The target is a tail terminator protein from Coriobacteriia: MVTFKEARDELYRRMAKVAEGFADLYPGVQAPKVYDGFPTSEPPFYIAVDSIVDTATMGGRAVPGAGKLDFTIHVLCFARHSDQATASATLLAYVDAVFNAVMADQRLAMSVDNSFPSIEAAGASGDSSKYHMAAASVGVQCSVFAKCPQKFREVMQ

The starting binder is a 63-residue minibinder: VLRQPFSEENIDESYRRLEALLEALEEALEESGDDPELRRLIRQVRSVLRINRAFYRTIERNR

The site is a patch of target strands bordered by loops. Its middle is largely nonpolar, with F78, M133, A135 and the stretch from A121 to S125, while acidic residues such as E42, D54 and E120 line the rim. The binder lays its second helix across it, with I51 and F55 in the middle and several arginines toward the edges, and a short N-terminal strand sits alongside. Every structure and binding outcome here comes from computation, and none has been measured.

The first design is S47->H + R50->H + I51->M + R57->Y. Predicted affinity falls sharply, and the model cannot place the binder reliably. Originally, R50 forms salt bridges with the target's D54 and E120, R57 pairs with its E42, and I51 nestles among its alanines. Losing those positive charges could be costly, but no single mutation can be blamed.

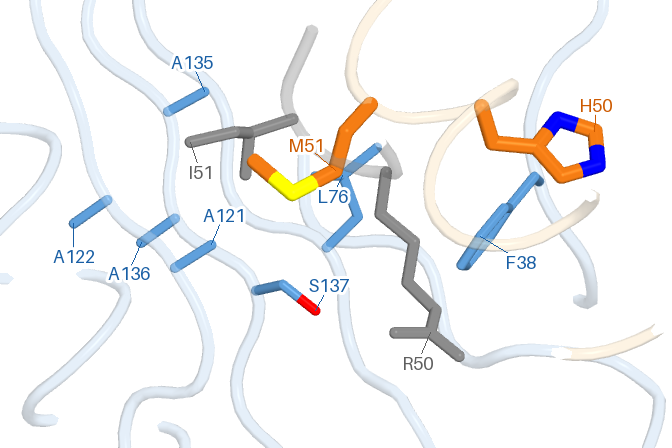
I51->M and R50->H near target A121, A122, A135 and A136, with old side chains in gray, new ones in orange and target residues in blue. The close-ups each come from a single predicted structure, whose polar contacts are dashed; a bond that most other predictions lack is treated as absent in the text.

With L2->I, predicted affinity holds steady. The isoleucine gains a backbone hydrogen bond with the target's A122, which leucine only grazes. That is no evident advantage, and the starting design stays.

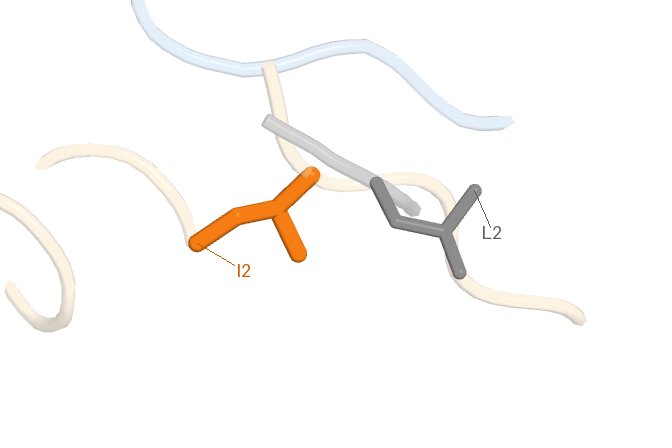
L2->I, with no target residue near enough to draw.

Next comes Q4->E + F55->L + R61->Q, and predicted affinity drops steeply. No dependable complex emerges. F55 normally covers the target's F78, G123 to S125 and M133 to A135, a surface that leucine may be too small to fill. R61's salt bridge to the target's E42 is also removed, so the cause is uncertain.

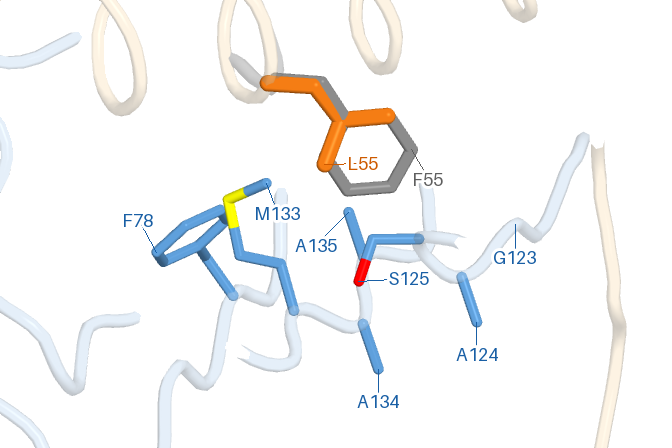
F55->L beside target F78, G123 to S125 and M133 to A135.

P5->N + S7->T + Q44->E + S47->G raises predicted affinity, becoming the best design so far. N5 hydrogen-bonds to the target's A124 backbone, T7 brushes S125, and E44 rests against E120 as position 47 loses its side chain there. The binder's Q4 and F6 also pair their backbones with the target's A122 and A124. Replacing proline, which has no backbone NH, plausibly helps this strand form, although the mutations are not tested separately.

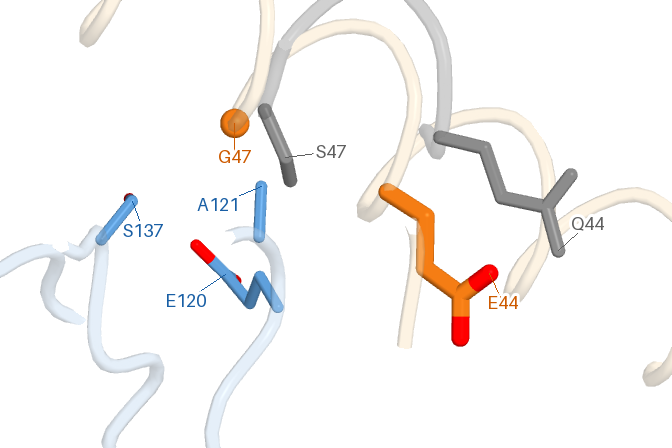
S47->G and Q44->E near target E120, A121 and S137.

Trying F55->Y on this new base brings a large fall in predicted affinity. Tyrosine keeps much of the packing and adds hydrogen bonds to the target backbone at G123, A124 and A135. Meanwhile, the binder's L2, Q4 and F6 lose backbone bonds to the target. The extra hydroxyl seems to be accommodated at the expense of strand pairing.

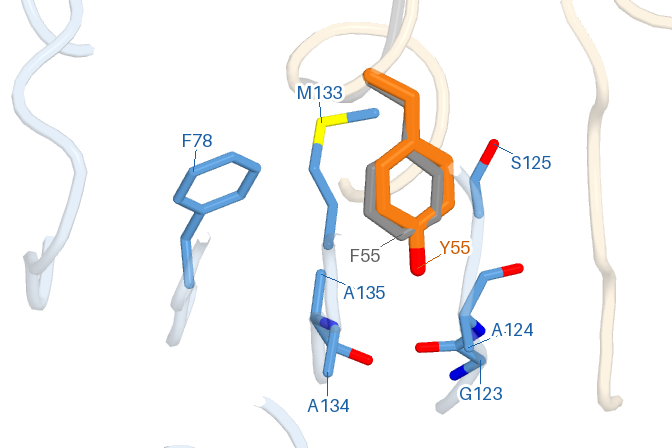
F55->Y among target F78, G123, A124, M133 and A135.

For F6->M + E44->W + A54->F, predicted affinity is far lower. The binding arrangement is too uncertain to read. Beforehand, F6 bonds through its backbone, E44 lies on the target's E120, and little A54 fits against its F78. Large rings at 44 and 54 may crowd the interface.

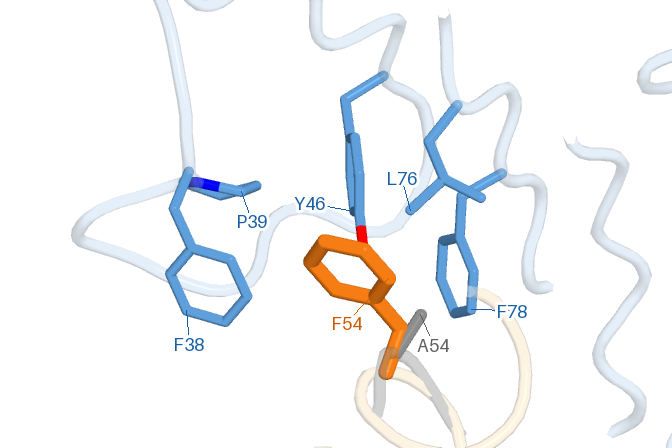
A54->F near target F38, Y46, L76 and F78.

R43->Y + F55->L + R61->A also sends predicted affinity far down, with no trustworthy placement. The mutations remove R43's hydrogen bond to the target's Q141, R61's salt bridge to its E42, and the central aromatic ring. Both designs with L55 change R61 too, leaving two suspects.

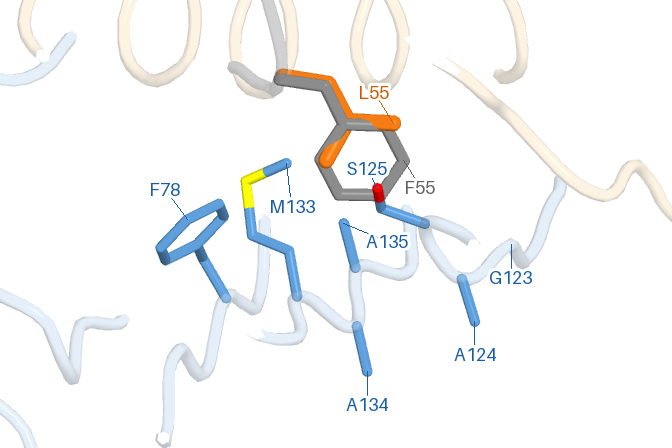
F55->L against target F78, A124, M133 and A135.

After V1->M + Y56->K + R57->K + R61->A, predicted affinity is about the same, and the mutations are set aside. M1 still touches the target's I119 and A121, position 56 stays clear of the target, and K57 keeps contact with F38 and the neighboring loop backbone. A61 gives up the E42 salt bridge at no net cost, which points toward L55 as the likelier problem earlier.

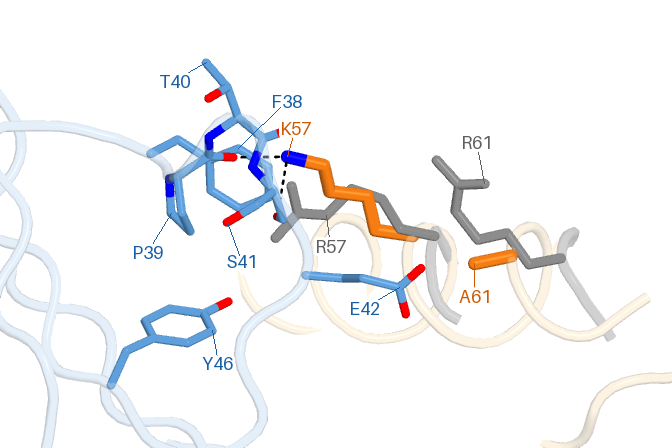
R57->K and R61->A beside the target loop from F38 to E42.

I59->Y makes predicted affinity rise, and it joins the best design so far. Isoleucine only skims the target's Y131 and M133, whereas tyrosine packs against both, probably thanks to its longer reach and broad ring. The binder's strand gains backbone bonds to the target's A124 and G126 while shedding others, and R50 adds a salt bridge to the target's D50.

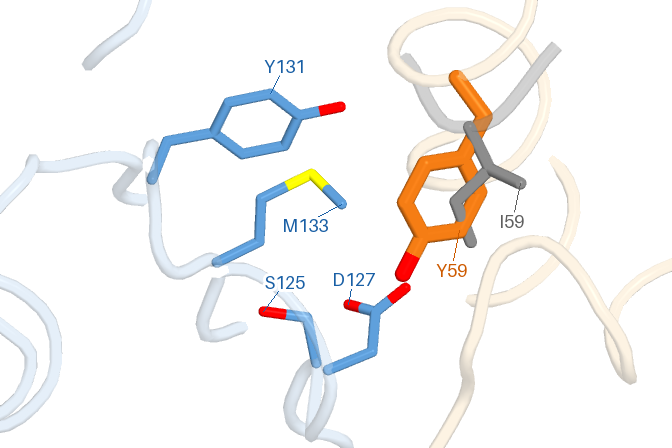
I59->Y near target S125, D127, Y131 and M133.

Then V1->M + Q4->V + T58->S lifts predicted affinity, and all three are carried forward. M1 and V4 keep their predecessors' contacts, though valine's liking for strands may steady the pairing. Where threonine packs against the target's R80 and Y131, S58 hydrogen-bonds to them, while keeping a bond to E42. Which change matters most is unresolved.

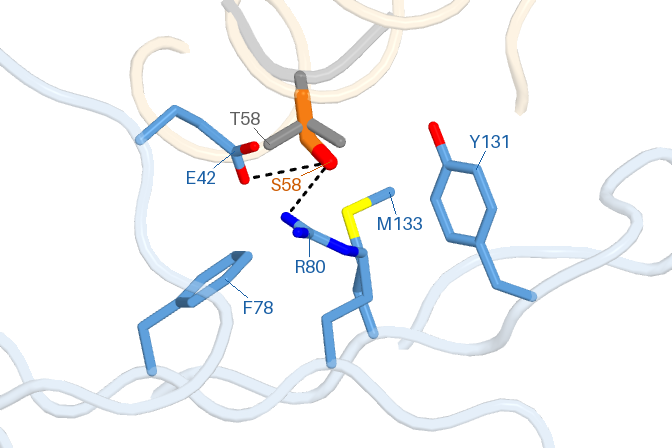
T58->S among target E42, R80, Y131 and M133.

With R3->W + G47->A + F55->W + R61->S, predicted affinity plunges. W3 settles on the target's A122 and G123, A47 on E120, and S61 stays against E42. W55 occupies much of the phenylalanine's site, but the binder's L2, V4 and F6 lose backbone bonds. The resemblance to F55->Y suggests that a bigger ring displaces the strand, though the other mutations could contribute.

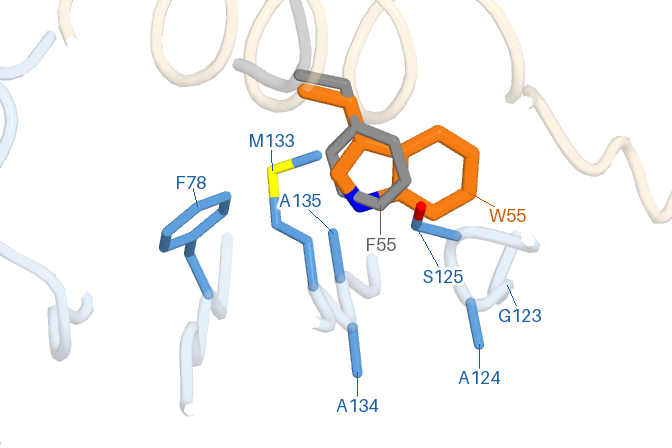
F55->W beside target F78, G123, A124, M133 and A135.

S58->V leaves predicted affinity essentially unchanged, so serine stays. Valine trades hydrogen bonds with the target's E42, R80 and Y131 for packing on R80 and Y131, while R61 regains its salt bridge to E42. The hydroxyl appears optional.

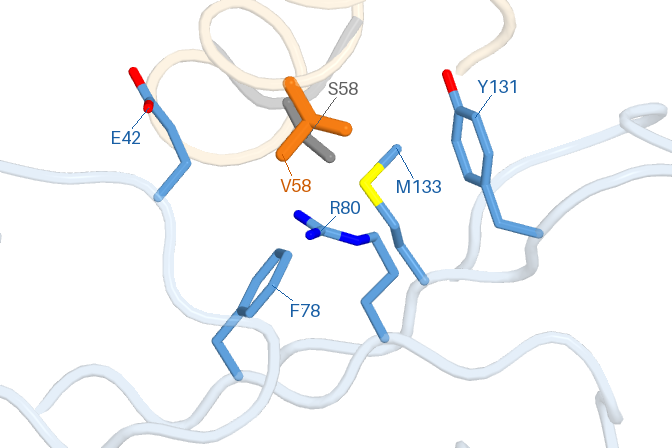
S58->V near target E42, R80, Y131 and M133.

Predicted affinity falls with M1->A + R3->N + E9->K + S58->M. A1 keeps the target's I119 but loses A121, while positions 3 and 9 have little or no contact either way. M58 swaps serine's hydrogen bonds for packing that extends to the target's F78. Since valine does without those bonds, methionine's length or the trimmed first residue seems a likelier cause.

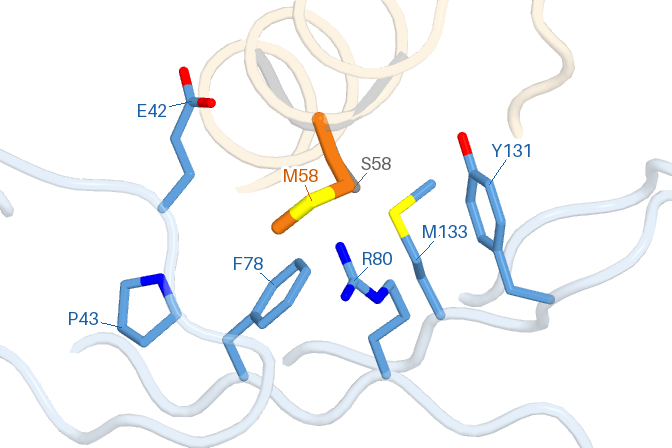
S58->M among target E42, F78, R80 and M133.

E9->K on its own makes little difference to predicted affinity and is not kept. Neither side chain holds a lasting contact with the target, so this charge reversal probably does not explain the previous drop.

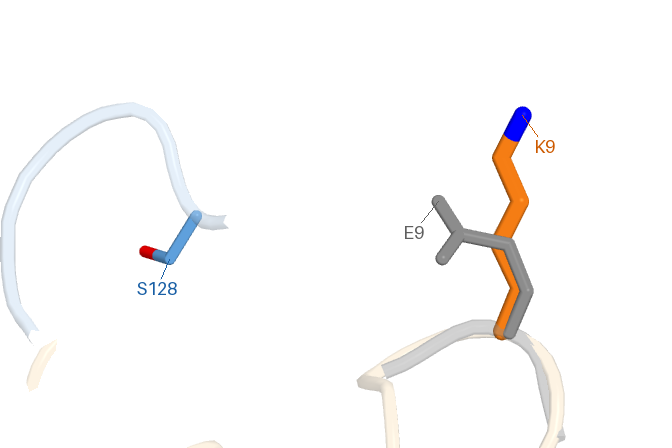
E9->K near target S128.

R39->F lowers predicted affinity greatly. The arginine scarcely reaches the target's T55 and T57, while phenylalanine packs on T55 and the binder's R43 loses contact with the target's T72. These small shifts do not explain so large a loss.

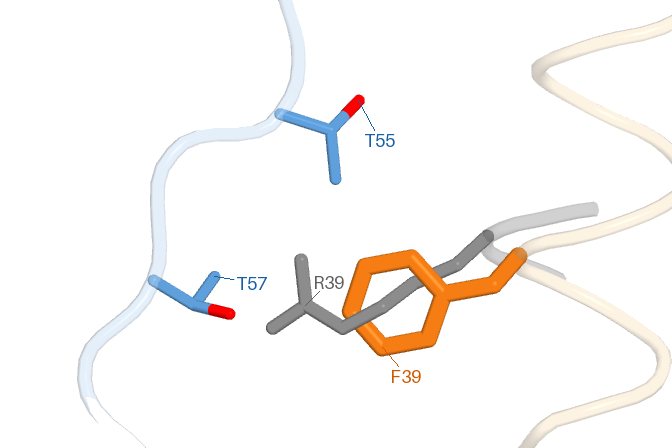
R39->F beside target T55 and T57.

L2->F + R43->A + R50->Q + R53->H cuts predicted affinity heavily. F2 preserves its backbone pairing and H53 still lies on the target's F38, but A43 loses T72. Neutral Q50 bonds to the target's S137, replacing arginine's salt bridges to D50, D54 and E120 and its contact with H74. Leaving that acidic cluster without its partner is a plausible cause, though not an isolated one.

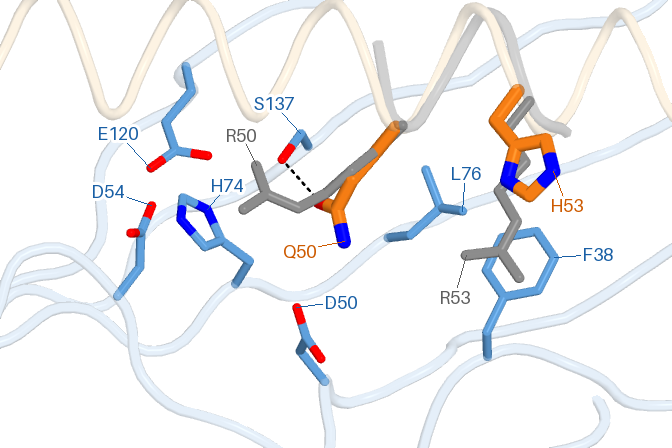
R50->Q and R53->H near target F38, D50, D54, H74 and E120.

Under R39->W + R43->S + A54->S + Y59->K, predicted affinity falls a long way. S43 and S54 find hydrogen bonds to the target's E120 and Y46, but W39 makes only glancing contact and K59 gives up tyrosine's packing on M133. Removing the beneficial tyrosine and again replacing R39 with an aromatic may both contribute.

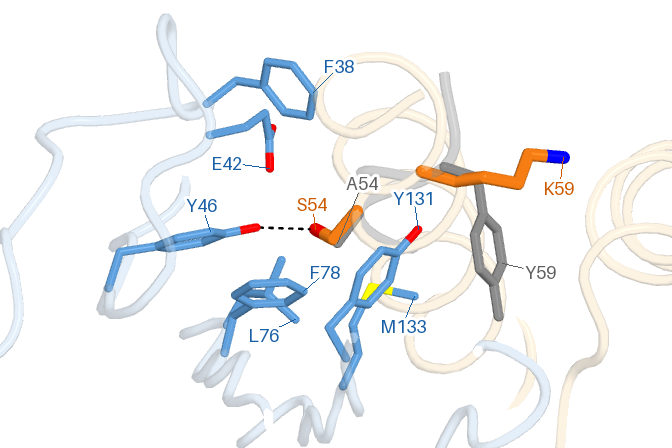
A54->S and Y59->K near target Y46, F78, Y131 and M133.

The best design overall carries V1->M + Q4->V + P5->N + S7->T + Q44->E + S47->G + T58->S + I59->Y. Its predicted affinity is far above the starting design's, and its interface is modelled with confidence.

Its sequence is: MLRVNFTEENIDESYRRLEALLEALEEALEESGDDPELRRLIREVRGVLRINRAFYRSYERNR

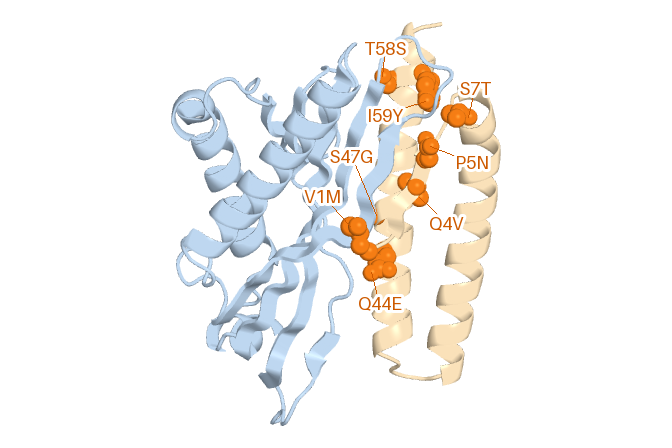
The final complex, with the target in pale blue, the binder in pale orange and side chains that differ from the start as orange spheres.

For this target, the predictions favor a binder strand whose positions 2, 4 and 6 pair with the target backbone from E120 to G126, beside a helix covering the nonpolar patch. On that helix, they favor phenylalanine at 55 and tyrosine at 59, against the target's M133. Position 58 suits a small side chain, polar or not. The best design also keeps I51 over the target's alanines, a compact A54 against its F78, and arginines at 46 and 50 facing its acidic rim, although none of these was varied alone. Binder positions 9, 56 and 61 look forgiving, and 57 appears to accept lysine.

The predictions argue against replacing F55, against an aromatic in place of R39, and, less firmly, against removing the charge at 50. Above all, they disfavor extra side-chain contacts that come at the price of the paired strand.